# Designing a minibinder against a CHAP domain protein

Our target was a protein containing a CHAP domain, a fold commonly found in enzymes that cut bacterial cell walls.

Target sequence: MTKRLKAAAVAATLGFFALGAVPSTAKADEPYWQCVTFARMFSGINIFGDAWTWWRQAAANFRTGKAPETGSVLVFRPEGRMSRGHVAVVSDILTDRVVRVTHANWGGSRGKVEENVTVVDVSPSNDWSQVKVWYNPINDLGTTVYPTYGFIYKGARDAFDAGRQIAANVSAQGQH

Starting binder, 64 residues: MTLTVEGIDSFYDDDDDEEIYNILFRNIDDGSFSLLNLFYKDDRLYKIELYFNGKYIEFEFPEQ

Folding the sequences together gives this model.
Amino acid sequence: MTKRLKAAAVAATLGFFALGAVPSTAKADEPYWQCVTFARMFSGINIFGDAWTWWRQAAANFRTGKAPETGSVLVFRPEGRMSRGHVAVVSDILTDRVVRVTHANWGGSRGKVEENVTVVDVSPSNDWSQVKVWYNPINDLGTTVYPTYGFIYKGARDAFDAGRQIAANVSAQGQH
Amino acid sequence: MTLTVEGIDSFYDDDDDEEIYNILFRNIDDGSFSLLNLFYKDDRLYKIELYFNGKYIEFEFPEQ
């Protein structure tokens, strides 16, 4: 996979010119974004791999928690169509239960970036473990409840706290 | 101009039965990002997207 991926990237670039690829009329003027690629670029939180694995990985180098901060990454648990989870960047905090996120590749918006999408905490304890997400086709809050792990924050943490947080995050992801 | 690869992510889209690679570059001179996307169906590269300096270019390869 890794050798093939890197070889494919190089070969595709060279083959692009050698094969005389035919340009098409671009009807959309934005590229396909995966949620993790966009979240990494937009947040500066430099984690790689499937979205659900970000929670466990974050414990080494980042603070994590159950409350939003602007610029933090909300990590969705795998469920249904989001078999690899999802990540969204908090772009605004409106109330203790309402934020806006900016993210890519959500639901029916395959590959698209959506800015300032309303996300509402519906968990009993206000711990953001269960959220609803605005659904543009109905111009209203969506009815599906999505489970989350929590938020990844920017910032370094000391080695002792990182060890304890890694153990907690790994335990939360052990069900996948 | 010097570009660095900031990351390579892959995703398999079960609905369309395709594999998509997002290859993110950063221009270290001005900090801008570029994206190169590779689209595969049946292990065949059928489309490339390039997003560079706010410009979008798409190329499709004919079926054999």
């Amino acid at each position: 996979m890794t050798k093939r991926l890197k070889a494919a990237a190089v070969a595709a670039t060279l083959g692009f010119f050698a094969l005389g690829a035919v340009p098409s009329t671009a009807k959309a003027d934005e590229p396909y974004w995966q949620c993790v690629t966009f979240a990494r670029m937009f947040s500066g939180i430099n984690i790689f791999g499937d979205a659900w694995t970000w929670w466990r990985q974050a414990a080494a180098n980042f603070r994590t928690g159950k409350a939003p901060e602007t610029g933090s990454v909300l990590v969705f648990r795998p469920e249904g169509r989001m078999s690899r989870g999802h990540v969204a960047v908090v772009s605004d905090i409106l109330t203790d239960r309402v934020v806006r996120v900016t993210h890519a590749n959500w639901g029916g918006s395959r590959g698209k970036v959506e800015e300032n999408v309303t996300v509402v905490d519906v968990s009993p304890s206000n711990d953001w473990s269960q959220v609803k997400v605005w659904y543009n086709p109905i111009n209203d809050l969506g009815t599906t409840v999505y489970p989350t792990y929590g938020f990844i924050y920017k910032g370094a943490r000391d080695a002792f706290d990182a060890g304890r947080q890694i153990a907690a995050n790994v335990s939360a992801q052990g069900q996948h | 101009m010097t570009l660095t690869v900031e990351g390579i992510d892959s995703f398999y889209d079960d609905d369309d039965d395709e594999e998509i690679y997002n290859i993110l570059f950063r221009n270290i001179d001005d900090g801008s990002f570029s994206l190169l996307n590779l689209f595969y169906k049946d292990d065949r590269l059928y489309k490339i997207e390039l997003y560079f300096n706010g410009k979008y270019i798409e190329f499709e390869f004919p079926e054999q």

The site centred on the target's loop from D29 to Q34 and the helix bearing T37, R40 and M41, with R110 nearby. The structures and binding effects we will discuss were all model predictions, and experiments might disagree.

## 1. D13E, I20F, N22P, F59L

Binder D13 formed a salt bridge with target R110, I20 and N22 hydrogen-bonded to the target's loop, and F59 touched target P23. Predicted binding after these substitutions deteriorated sharply. The binder shifted and lost those interactions. Proline cannot donate hydrogen bonds, making N22P a plausible culprit.

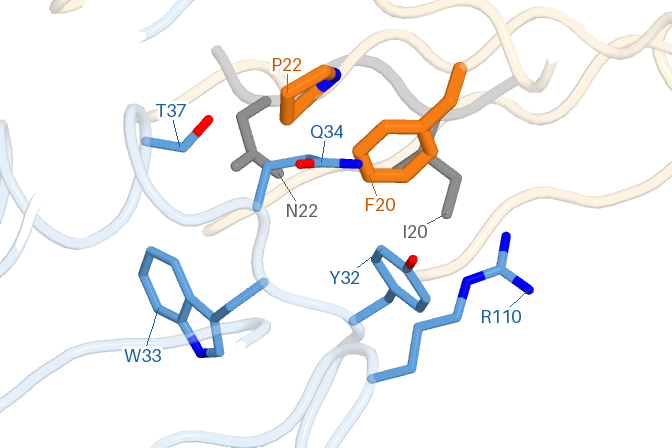
N22P and I20F near target Y32, Q34 and T37, with old side chains gray, new ones orange and target residues blue. Each close-up shows one of several predicted models, with close polar atoms joined by dashes; the text counts only contacts that most of the models share.

## 2. Y21F, N22Y, L24F, F33L

Binder Y21 grazed target Q34, N22 bonded to Y32, Q34 and T37, and L24 and F33 met M41. Modelled binding, given these substitutions, dropped steeply. The binder moved, and its Y22 and D9 lacked the hydrogen bonds to target T37. Perhaps the larger rings crowded that helix.

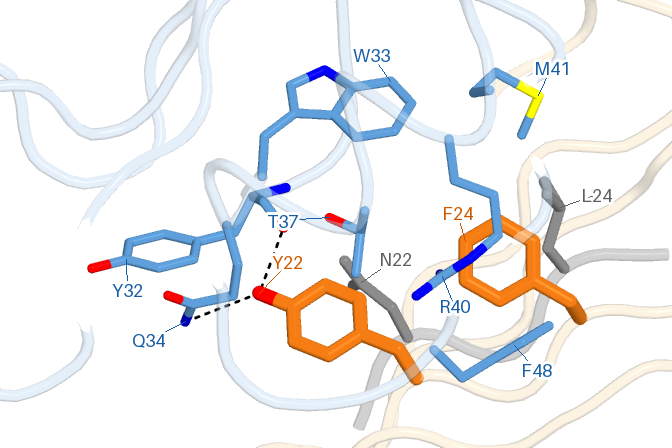
N22Y and L24F near target Y32, Q34, T37 and M41.

## 3. L24K, F33L, L45A, E49R

Binder L24 and F33 covered target M41, E49 bonded to target Y32's backbone, and L45 had no steady partner. Predicted binding was far worse than that of the running best. No reliable pose emerged, possibly because lysine brought charge into a greasy patch.

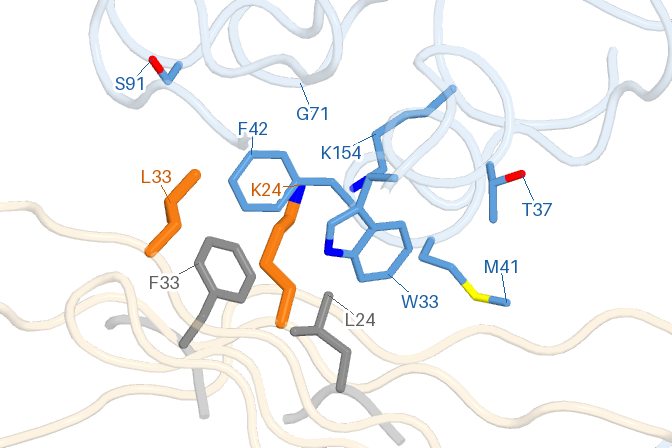
L24K and F33L with target W33, T37 and M41.

## 4. S10Y, F11I

Binder S10 brushed target Q34, while F11 rested against it. When we introduced this pair, we saw looser predicted binding. Y10 found no lasting partner, and I11 made a backbone hydrogen bond to target Q34, which perhaps failed to repay the lost ring contact.

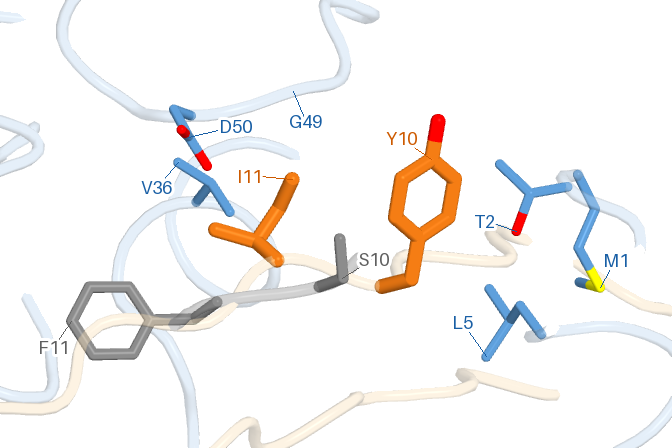
F11I and S10Y near target L5, V36 and G49, with the old binder overlaid on the new pose.

## 5. E18Y, E49Q, Y51D, Y56L

Binder E18 paired with target R110, E49 bonded to Y32, and Y51 and Y56 lay against P31. Computed binding after these substitutions remained comparable. The salt bridge went, but binder Q49, D51 and L56 still engaged the loop. Gains and losses may have cancelled, and the starting design stayed.

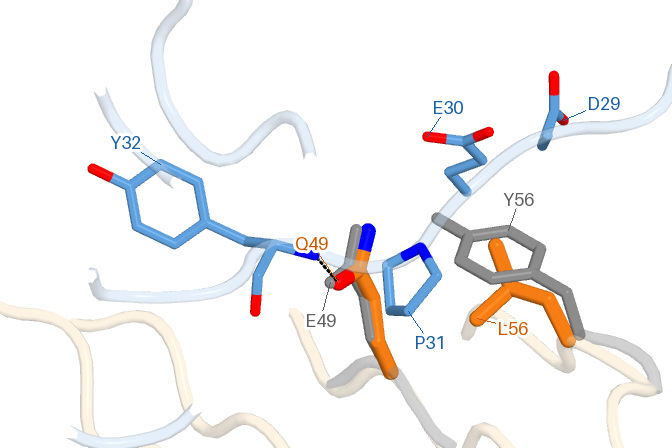
Y56L and E49Q along target D29 to Y32, with the old binder overlaid on the new pose.

## 6. F59I, F61L

Binder F59 touched target P23, and F61 touched target F16 and A21. Predicted binding, given these smaller side chains, rose, and the mutant became the running best. Neither new residue made firm contact, but the pose shifted: binder L3, E19 and L36 reached target F16, R4 and A12. Removing bulk may have let this N-terminal helix settle against the binder.

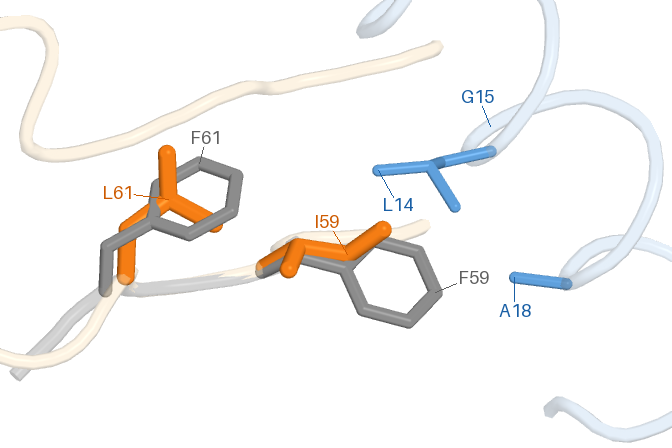
F59I and F61L near target L14, G15 and A18, with the old binder overlaid on the new pose.

## 7. D13K, F33K

Binder D13 engaged target Y32 and R110, while F33 covered target M41. Expected binding was much worse than that of the running best. K13 put positive charge beside the target's arginine, and K33 scarcely reached the methionine. Repulsion and lost hydrophobic packing were both plausible causes.

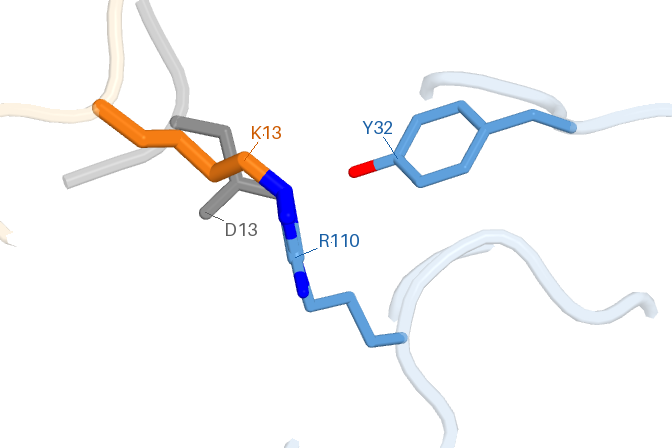
D13K beside target Y32 and R110.

## 8. E19K, Y56F

Binder E19 paired with target R4, and Y56 lined target D29 to P31. When we introduced these substitutions, predicted binding held steady, so the running best stayed. F56 kept the loop contacts and added target A28. The pose shifted, losing the salt bridge and some N-terminal helix packing, which suggested these were dispensable.

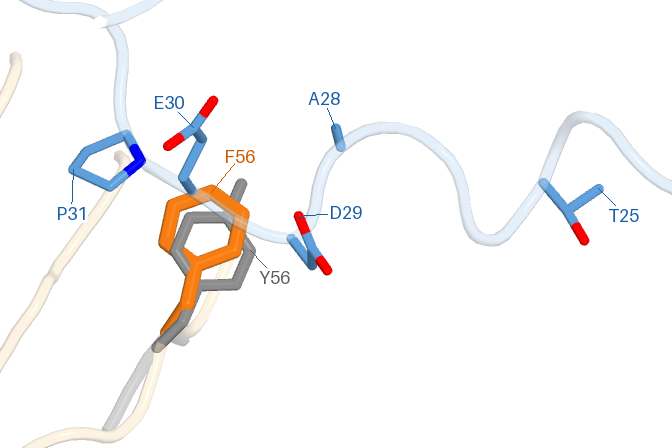
Y56F along target A28 to P31.

## 9. L35V, L50M

Binder L35 sat against target P31 and W33, and L50 against G15, F16 and L19. Modelled binding after these substitutions deteriorated greatly. V35 kept its partners, whereas M50 only skimmed target F16, and binder I48 lost target A11. Even conservative swaps may have spoiled a close fit.

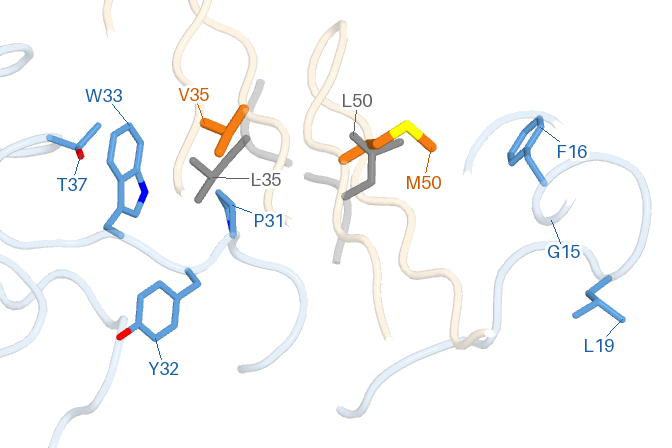
L35V and L50M with target G15, F16, L19, P31 and W33.

## 10. S10Y, F11Q, D16E, L61F

Binder S10 grazed target Q34 and R84, F11 rested on Q34, and D16 and L61 had no steady partners. Predicted binding, given these substitutions, rose, and all were carried forward. Q11 kept the Q34 contact and hydrogen-bonded to target Y32 and N105, while E16 reached target R110. Y10 and F61 made little or no contact. Glutamine's amide offered an attractive explanation, though it was never tested alone.

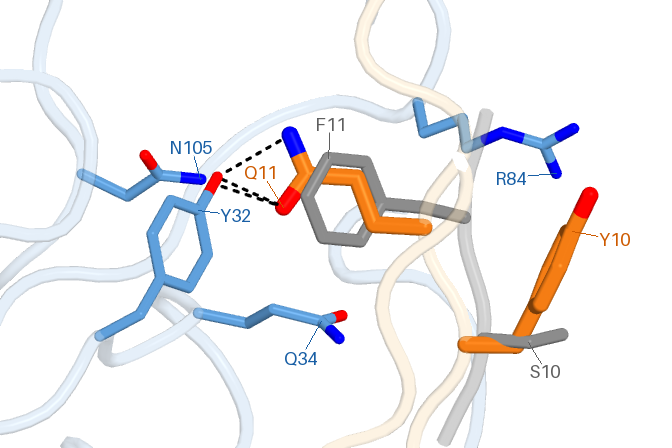
F11Q and S10Y near target Y32, Q34, R84 and N105.

## 11. E49Q, Y56L

Binder E49 bonded to target Y32's backbone, and Y56 lined target D29 to P31. Computed binding was better than that of the running best, so we kept both. Q49 preserved the bond, and L56 added target A28. Shedding negative charge near the target's D29 and E30 may have helped. Mutant 5 had included this pair without gain, but with other substitutions and an earlier parent.

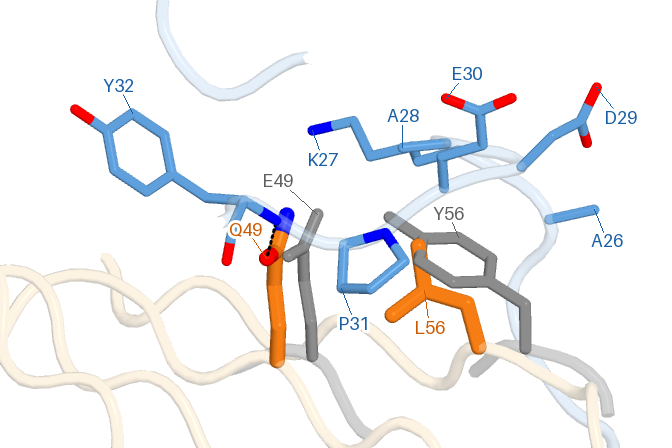
Y56L and E49Q along target A28 to Y32.

## 12. L3Y, E18I

Binder L3 touched target F16, and E18 paired with target R110. When we introduced these substitutions, we saw much looser predicted binding. The model could not place the binder confidently. Losing the salt bridge seemed an incomplete explanation, since mutant 5 had tolerated that.

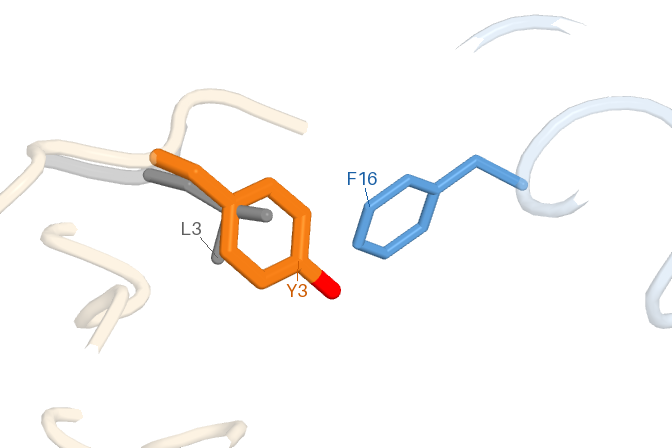
L3Y near target F16, with the mutant overlaid on the earlier pose.

## 13. F33Y, E60A

Binder F33 covered target M41, while E60 had no lasting contact. Predicted binding after these substitutions remained comparable, and neither was kept. Y33 still covered the methionine and A60 stayed unengaged, so the added hydroxyl was apparently tolerated.

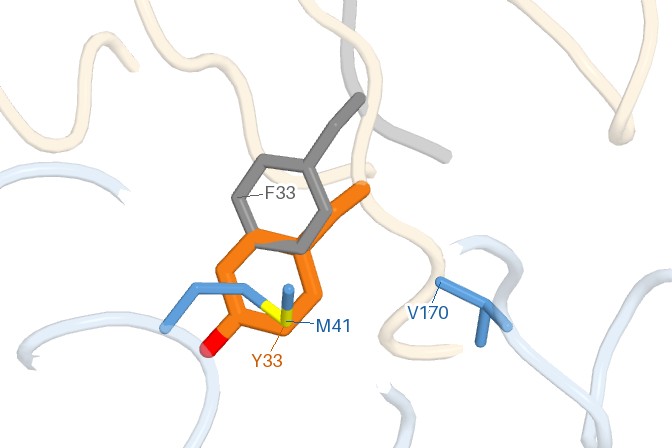
F33Y with target M41 and V170.

## 14. F33W, L50Y

Binder F33 again started on target M41, with L50 on target G15 and L19. Modelled binding, given the larger rings, dropped. W33 of the binder also reached the target's own W33, while Y50 traded target G15 for F16. As in mutant 9, replacing leucine may have disturbed the fit against the helix.

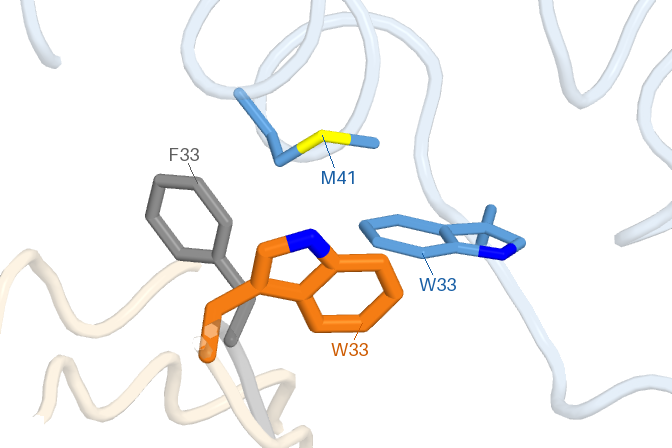
F33W beside target W33 and M41.

## 15. L3I, E16D, I20M, D43N

Binder L3 touched target F16, E16 touched R110, I20 held Y32 and Q34, and D43 had no steady partner. Expected binding was far worse than that of the running best. Binder D16 gained a salt bridge to target R110, N43 bonded to R4, and M20 kept its partners. However, the pose shifted, I3 lost contact, and binder D9 and Q11 lost hydrogen bonds, which probably outweighed the gains.

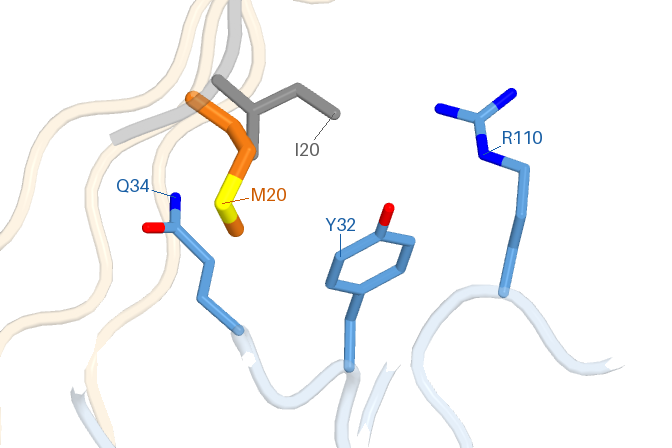
I20M near target Y32, Q34 and R110.

## 16. L24Y, I48V

Binder L24 nestled among target W33, T37 and M41, and I48 touched target A11. When we introduced this pair, we saw far looser predicted binding. Y24 bonded to target R40 but left W33, as phenylalanine had in mutant 2, suggesting that rings fitted poorly here. V48 moved to target L14, and binder F52 lost target L19.

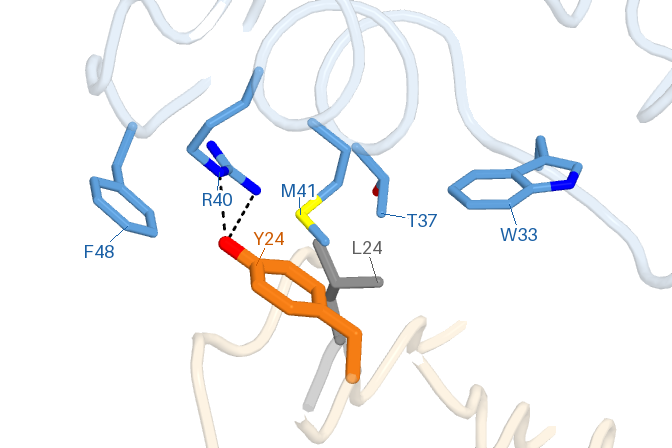
L24Y among target W33, T37, R40 and M41.

## 17. Y10K, I20R

Binder Y10 brushed target Q34, while I20 leaned on target Y32 and bonded to Q34 through its backbone. Computed binding after these substitutions deteriorated severely. No trustworthy pose remained. Extra positive charge near target R110 may have been unwelcome.

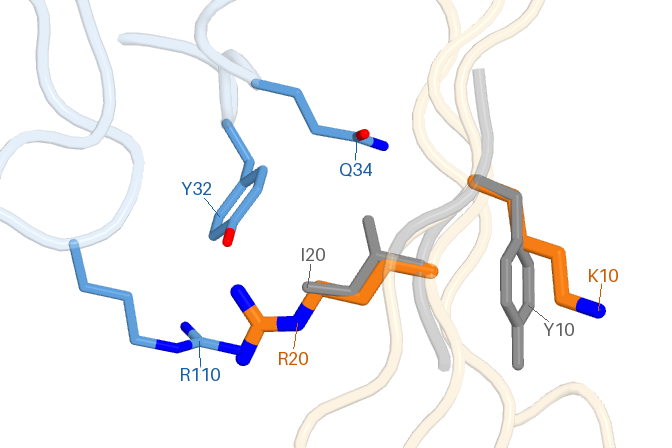
I20R and Y10K near target Y32, Q34 and R110, with the mutant overlaid on the earlier pose.

## 18. I20Y, L24Y, L35D, L56N

Binder I20, L24, L35 and L56 together covered much of the target's loop, including P31, Y32 and W33. Predicted binding, given these substitutions, dropped steeply. The pose became uncertain, plausibly because so much aliphatic packing was replaced by bulkier or polar groups.

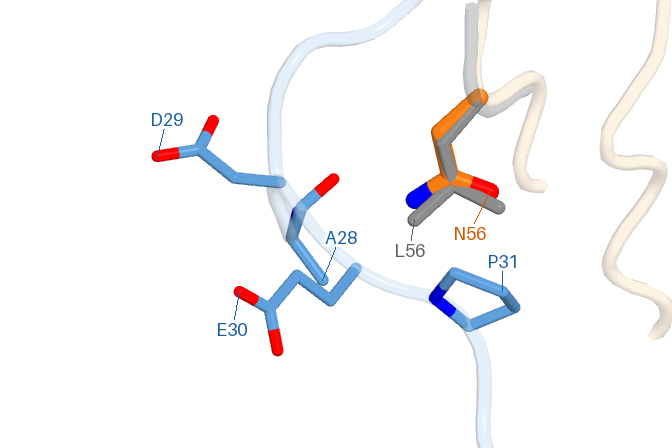
L56N along target A28 to P31, with the mutant overlaid on the earlier pose.

## What this target wants

The best design was mutant 11, carrying S10Y, F11Q, D16E, E49Q, Y56L and F59I. It had a confidently modelled interface and was predicted to bind far better than the start.

Final sequence: MTLTVEGIDYQYDDDEDEEIYNILFRNIDDGSFSLLNLFYKDDRLYKIQLYFNGKLIEIEFPEQ

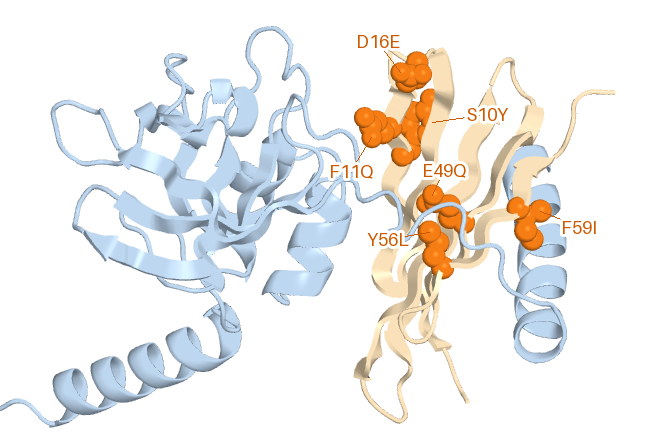
The final complex, with the target pale blue, the binder pale orange and side chains differing from the start as orange spheres.

The predictions favored hydrogen bonding to the target's loop around Y32 and Q34, through binder Q11, N22, N37 and Q49 and the backbone of I20. They favored acidic side chains facing the target's arginines: binder D9 at R40, and D13 and E18 at R110.

Around that polar core, they favored hydrophobic packing: binder I20 on target Y32, leucines at 24 and 35 against W33, phenylalanine or tyrosine at 33 over M41, and L56 along A28 to P31. Binder L3, I48 and L50 met the target's N-terminal helix.

Because substitutions always came in groups, individual lessons remained inferences. Still, the predictions argued against positive charge near target R110, charged side chains over M41, rings at binder position 24, and replacing binder N22 or L50.